# Shaping a minibinder against a lipoyl-binding domain

The starting design is a 94-residue minibinder that rests two helices on the strands and loops of its target, a lipoyl-binding domain-containing protein from Chloroflexota. Every structure and binding effect described here is inferred by computation, not observed in an experiment.

Target sequence: MATNVILPALGMSQDTGKILQWLKHEGEQVAKGELLAEIETDKATVEIEAPADGILARISAAAGDDVPVGKVIATILAPGEIASG

Starting design: SLFPSEERMAKAVRAYVDMAKKRGMSVEAAAKKSAGYVMRHAEHYGRVGAALGLDERAVIEEYVAQMLKVFRKENPDNPKLVEALKAELEKKLN

In silico complex, binder last:
């Protein structure tokens, strides 16, 4: 099963975050809890963690992009669930 | 092309500078943080280049040079930031 990576809630008045960098790239294997990206907010830099083990895929935001809270910015694909491909 | 477009590099540079301004970072702290971001990406592109048969060190150095050019272009009124960034990058390339 694929697991979405979303931009998390950033605070009551903050509805977007800005991507500072990706720490992992498309096609890389990641473990649950590994840092994937850094996001700049009005209050702090926030780090996005992998929600599951798998392969990082479908990155849809790049450094410099403003991203709404709750938007899917990447997907974690379980290797066994896509091995038929 | 191996590297992001100049426009993508400029967007990233603006994000780094905007973050530093929002956090009230000194020129030295901003340069050090930005150098870290630049080097992480340079090392990635160096590895990609090596897999394609290019000289890894040369790819890293070219990416750093292009990012310095973009930093300078995006920050014409802040030469101290650009010079501090250059110094930090030279240390990391050593």
């Amino acid at each position: 099963m694929a697991t979405n990576v979303i931009l998390p809630a950033l605070g009551m008045s903050q509805d977007t975050g800005k991507i500072l960098q990706w720490l992992k790239h498309e096609g890389e294997q990641v473990a649950k809890g590994e840092l994937l990206a850094e996001i700049e907010t009005d209050k702090a830099t926030v780090e996005i963690e992998a929600p599951a083990d798998g392969i990082l895929a479908r990155i849809s935001a790049a450094a410099g992009d403003d991203v709404p809270v709750g938007k899917v910015i990447a997907t974690i694909l379980a290797p066994g669930e896509i091995a038929s491909g | 092309s191996l590297f992001p477009s100049e426009e993508r590099m400029a967007k990233a540079v603006r994000a780094y500078v905007d973050m530093a301004k929002k956090r009230g970072m000194s020129v030295e702290a901003a340069a050090k943080k930005s150098a870290g971001y630049v080097m992480r990406h340079a090392e990635h592109y160096g590895r990609v280049g090596a897999a394609l048969g290019l000289d890894e060190r040369a790819v890293i150095e070219e990416y750093v040079a292009q990012m310095l050019k973009v930093f300078r272009k995006e920050n014409p009124d802040n030469p101290k930031l650009v010079e501090a960034l250059k110094a930090e990058l030279e240390k990391k390339l050593n």

On binder helix 1, R8 and K11 form salt bridges with target D65, while A12, A15, Y16 and M19 lie against a patch that includes target A63, K18 and L20. Binder K22 and R23 both pair with target E40. On helix 2, Y37 hydrogen-bonds to target E38, and R40, H41 and H44 line up along target Q21, L23 and H25.

## Along the two helices

What does R40I do on helix 2, where the arginine hydrogen-bonds to target Q21 and leans on target L23? Predicted affinity increases greatly, and this variant becomes the working design. The isoleucine only grazes target L23 and H25, but binder K33, Y37 and H41 gain contacts with target E38, L23 and Q21, respectively. A shorter side chain may let the helix settle more favorably.

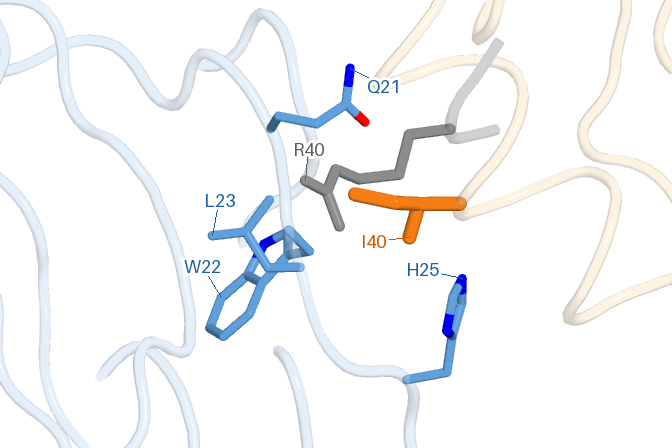
R40I beside target Q21, W22, L23 and H25, with the old side chain gray, the new one orange and target residues blue. Each close-up shows one of several predicted models, with close polar atoms joined by dashes; some don't hold up in repeat predictions, and the text doesn't count them.

Binder K22 pairs with target E40 and hydrogen-bonds to the backbone of target T41, so how does K22T fare? It is predicted to be very harmful, and K22 stays. No reliable binding arrangement emerges, perhaps because threonine has neither the charge nor the reach of lysine.

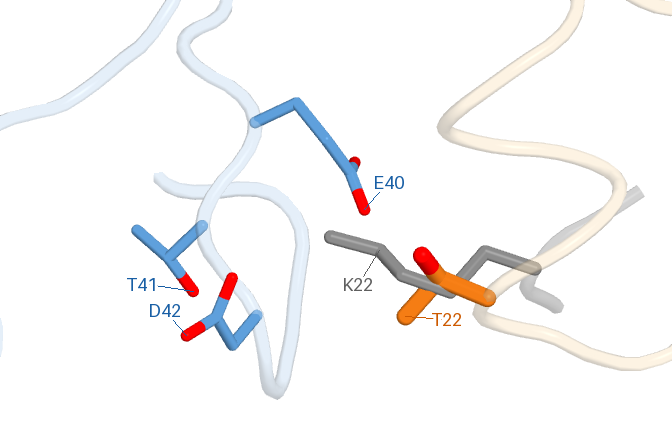
K22T near target E40, T41 and D42.

What follows from K33R, at the helix 2 lysine that now pairs with target E38? The change is predicted to be helpful and is carried forward. Arginine makes the same salt bridge, so the contacts alone do not explain the gain. Its broader charged group may meet the carboxylate more easily.

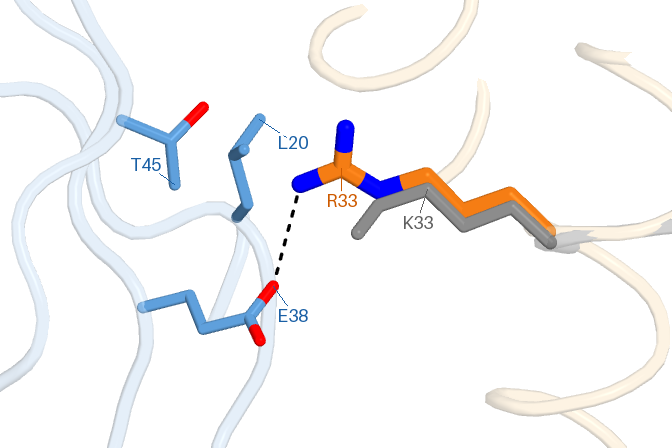
K33R with target L20, E38 and T45.

How does Y37H play out, given that the tyrosine rests on target Q21, L23 and E38 and hydrogen-bonds to the last? Predicted affinity decreases sharply, and Y37 remains. The variant cannot be placed with confidence. The smaller ring probably cannot cover this surface and still reach the glutamate.

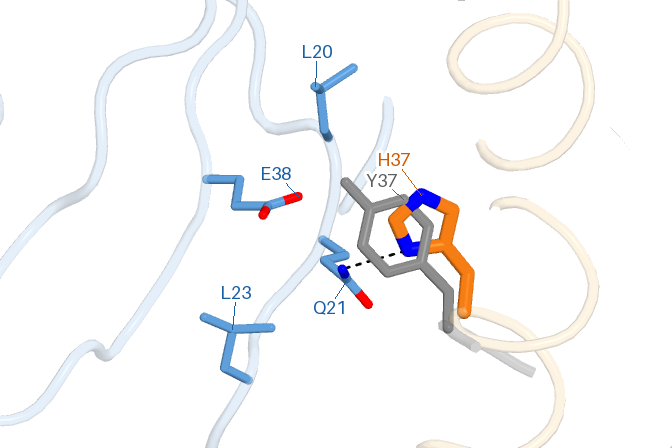
Y37H among target L20, Q21, L23 and E38.

What about H41L, which replaces a hydrogen-bond partner of target Q21 and H25? This is predicted to be strongly harmful and is dropped. The modelled complex becomes uncertain, plausibly because leucine's side chain cannot hydrogen-bond to either polar neighbor.

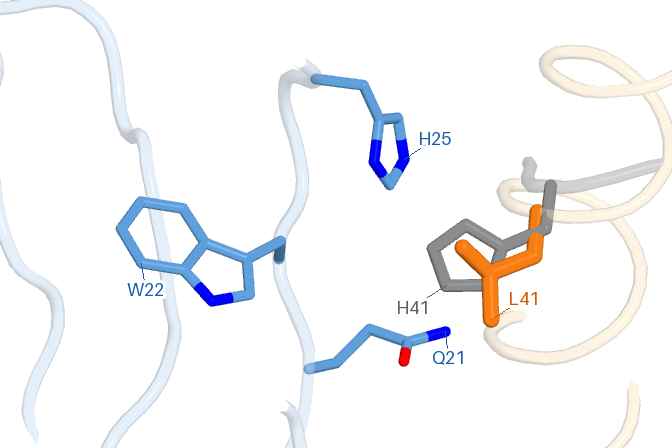
H41L facing target Q21, W22 and H25.

Early in helix 1, R8 bonds to the backbone of target A63 and pairs with target D65. What does R8L bring? A large decrease in predicted affinity follows, so R8 is retained. The binder has no dependable placement, suggesting that these polar links anchor this end of the helix.

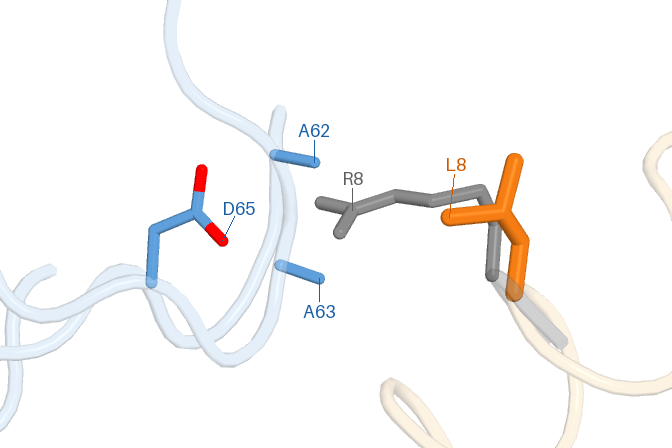
R8L next to target A62, A63 and D65.

## Around target L20 and Q21 and the flanking loops

What happens with H41D, at the histidine that bonds to target Q21 and H25? Predicted affinity increases, and D41 joins the working design. Aspartate keeps both partners, binder Y16 gains a hydrogen bond to target Q21, and binder R47 pairs with target E28, although binder A15, K22 and Y37 lose some packing. A short hydrogen-bond acceptor may seat helix 2 better.

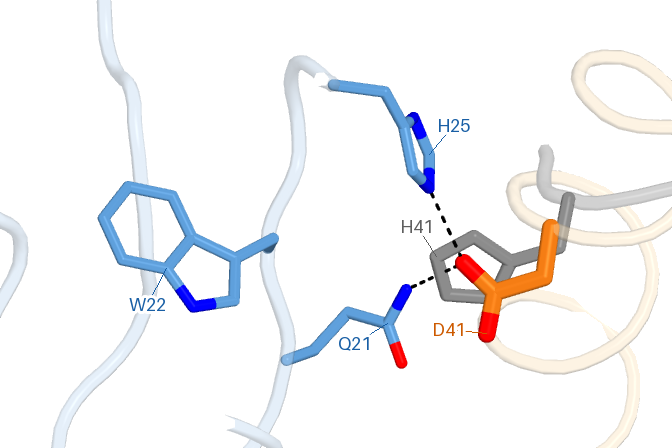
H41D with target Q21, W22 and H25.

Binder Y16 now lies on target L20 and bonds to target Q21. What is the effect of removing its hydroxyl with Y16F? The change is predicted to be helpful and is kept. Phenylalanine loses the hydrogen bond and merely brushes target L20, yet binder A15, K22 and Y37 gain packing against target K18, E40 and E38, respectively. The benefit may come from this closer fit elsewhere.

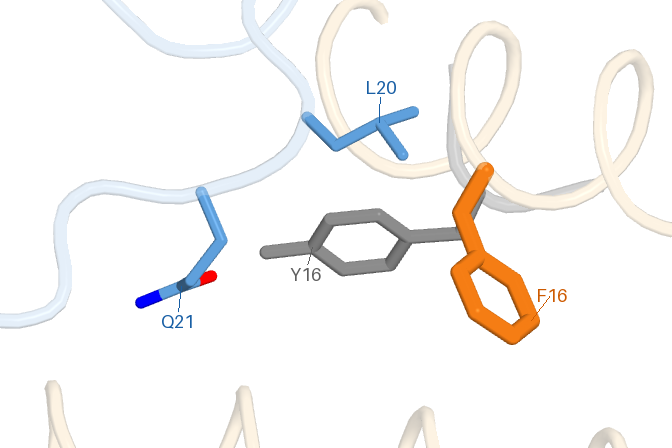
Y16F beside target L20 and Q21.

How does K22I compare with a lysine that lies along target E40, pairs with its charge and bonds to the target T41 backbone? Predicted affinity decreases, leaving the working design as it is. Isoleucine finds no lasting contact, presumably because hydrocarbon alone offers little to this acidic patch.

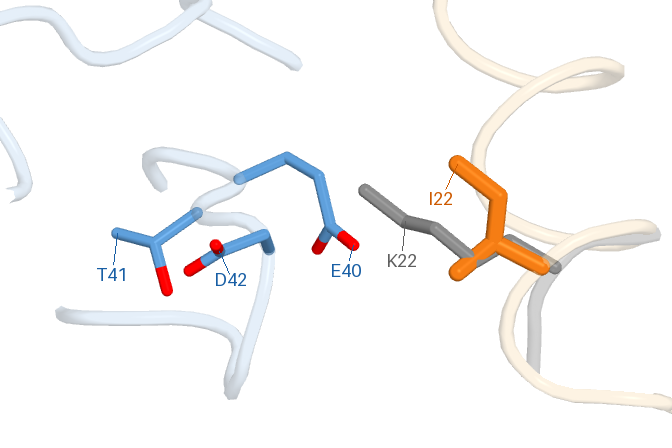
K22I near target E40, T41 and D42.

What comes of A15E, where the binder's alanine sits against target K18? It is predicted to be very harmful, so A15 stays. Although glutamate could in principle pair with that lysine, no convincing complex results. The space may be too tight for a larger side chain.

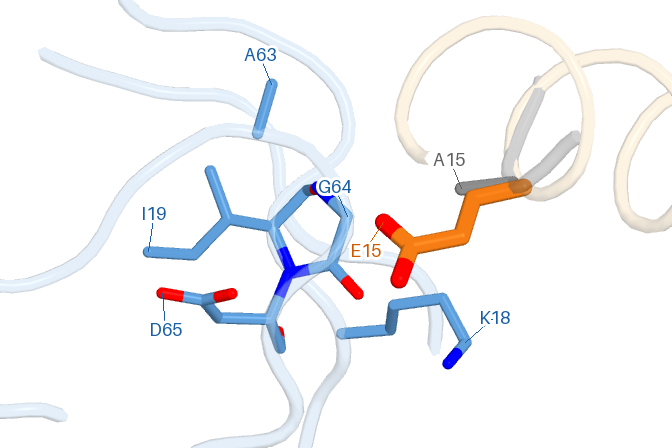
A15E laid onto the earlier design's pose, with target K18, I19, A63, G64 and D65.

## Facing target E38 and E40 and their neighbors

What if K22E reverses the charge that meets target E40 and the target T41 backbone? Predicted affinity falls steeply, and the change is discarded. The glutamate holds no stable contact, and distant binder R8 loses its bond to the target A63 backbone. Repulsion from target E40 and D42 may shift the whole helix.

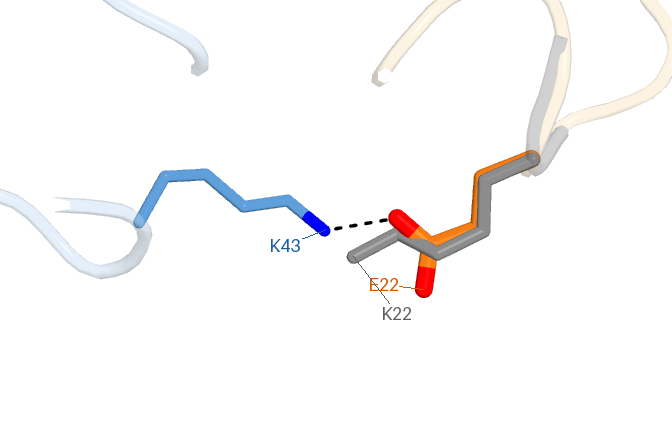
K22E with target K43, the old binder laid onto the new pose.

Binder R33 forms a salt bridge with target E38, so where does R33Y lead? The variant is predicted to be highly harmful, and arginine is kept. Its position on the target is unresolved. A neutral ring probably cannot stand in for the charge pair.

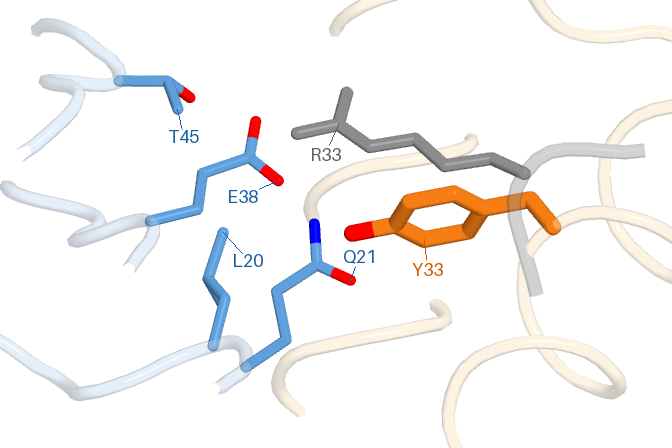
R33Y among target L20, Q21, E38 and T45.

What does D41Q do in place of the aspartate bonded to target Q21 and H25? Predicted affinity decreases, so D41 remains. Glutamine bonds to and presses against both partners, and binder Y37 gains contact with target L20. These added contacts do not account for the loss, though aspartate's shorter length or its charge may suit the site better.

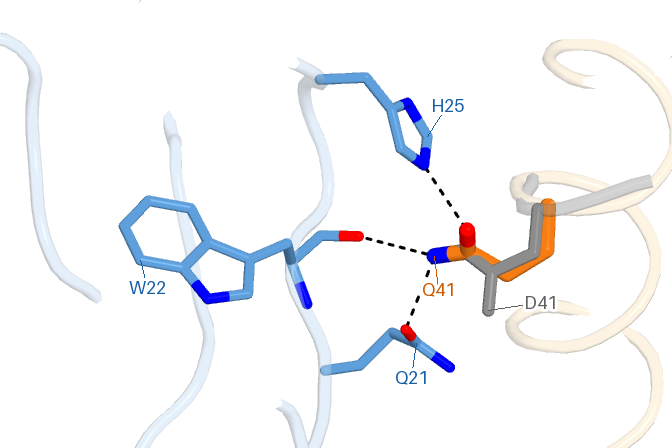
D41Q facing target Q21, W22 and H25.

How does Y37W fare, where tyrosine covers target Q21 and E38 and hydrogen-bonds to the latter? It is predicted to be strongly harmful and is not adopted. Tryptophan touches only target Q21, and binder D41 loses its bond to that residue. Together with Y37H, this suggests that the site needs tyrosine's particular shape and hydroxyl position.

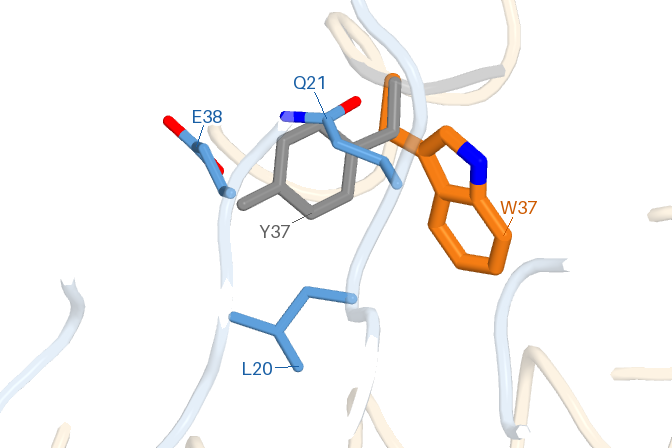
Y37W beside target L20, Q21 and E38.

What results when R33A trims back the arginine paired with target E38? Predicted affinity drops a long way, and R33 stays. Alanine has no persistent contact with the target, and binder R8 lets go of the target A63 backbone. As with R33Y, the missing positive charge is the likely cause.

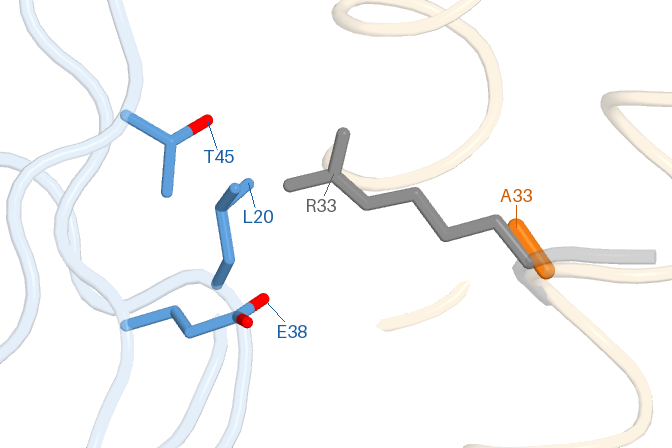
R33A with target L20, E38 and T45.

## The contact face of helix 1

Binder R23 pairs with target E40, bonds to the backbone of target T41, K43 and A44, and rests against the last two. What does R23W do? The change is predicted to be very harmful and is set aside. No trustworthy placement appears, probably because a bulky, neutral indole cannot reproduce arginine's fan of hydrogen bonds into this loop.

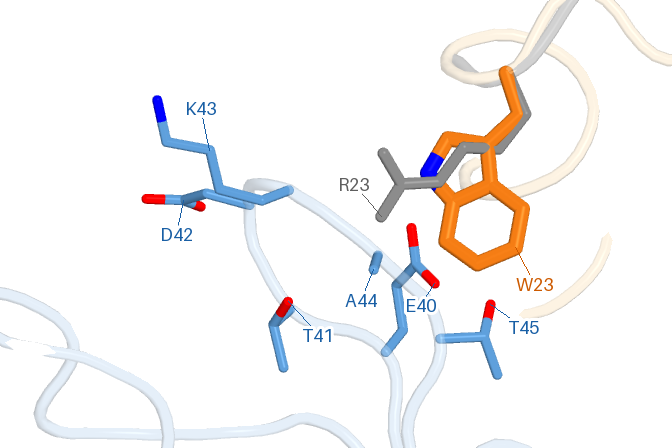
R23W laid onto the earlier design's pose, with target E40 through T45.

And K22L, at the lysine that holds target E40 and the target T41 backbone? Predicted affinity decreases greatly, so lysine remains. The binding arrangement is again uncertain. Every replacement tried here removes the positive charge, which seems to be what this position needs.

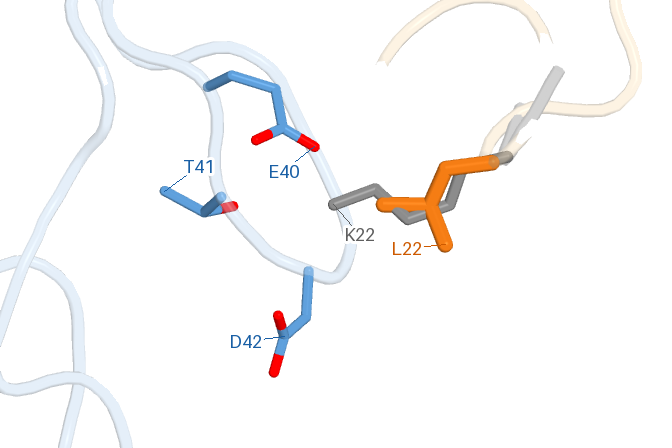
K22L near target E40, T41 and D42.

What happens when A15L enlarges the nonpolar side chain that meets target K18? It is predicted to be highly harmful, and alanine is retained. The variant finds no well-defined seat on the target. Since glutamate and leucine fare alike, crowding is a likelier explanation than charge.

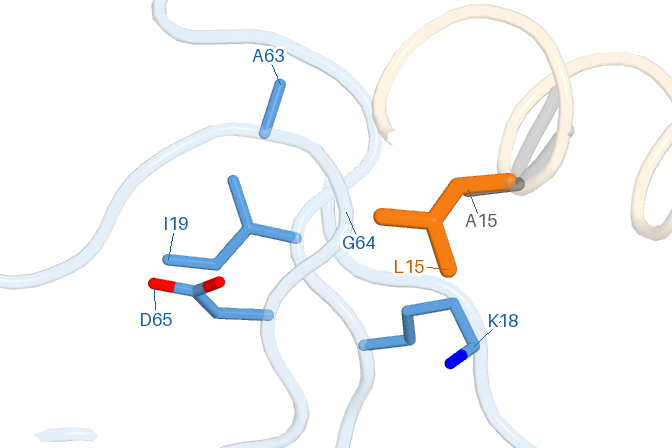
A15L laid onto the earlier design's pose, with target K18, I19, A63, G64 and D65.

## The whole interface

The best design carries R40I+K33R+H41D+Y16F. Its interface is modelled with confidence, and its predicted affinity is far above that of the starting design.

Final design: SLFPSEERMAKAVRAFVDMAKKRGMSVEAAAKRSAGYVMIDAEHYGRVGAALGLDERAVIEEYVAQMLKVFRKENPDNPKLVEALKAELEKKLN

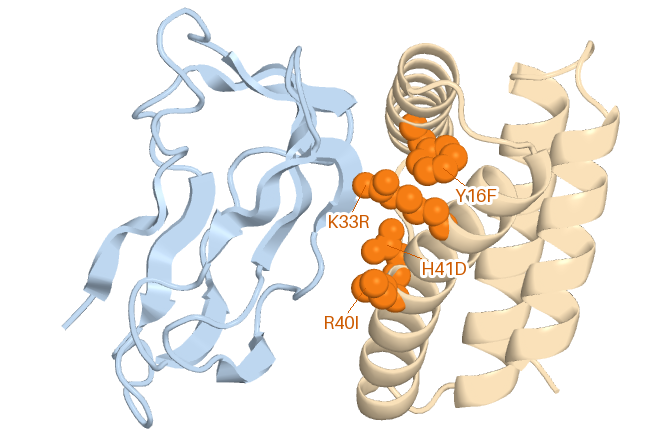
The final complex, with the target pale blue, the binder pale orange and side chains that differ from the start as orange spheres.

The predictions favor long, positively charged binder side chains facing the target's acids: R8 at target D65, K22 and R23 at target E40 and the adjoining loop backbone, and R33 at target E38. Binder K11 and R47 also form salt bridges, though neither is tested by a change.

Between these anchors, the favored binder has a small alanine at 15, phenylalanine over tyrosine at 16, tyrosine at 37, isoleucine over arginine at 40 beside target L23, and a short aspartate at 41 bonding to target Q21 and H25. The predictions argue against removing or reversing the anchoring charges, adding bulk at binder position 15, exchanging Y37 for histidine or tryptophan, and making position 41 nonpolar.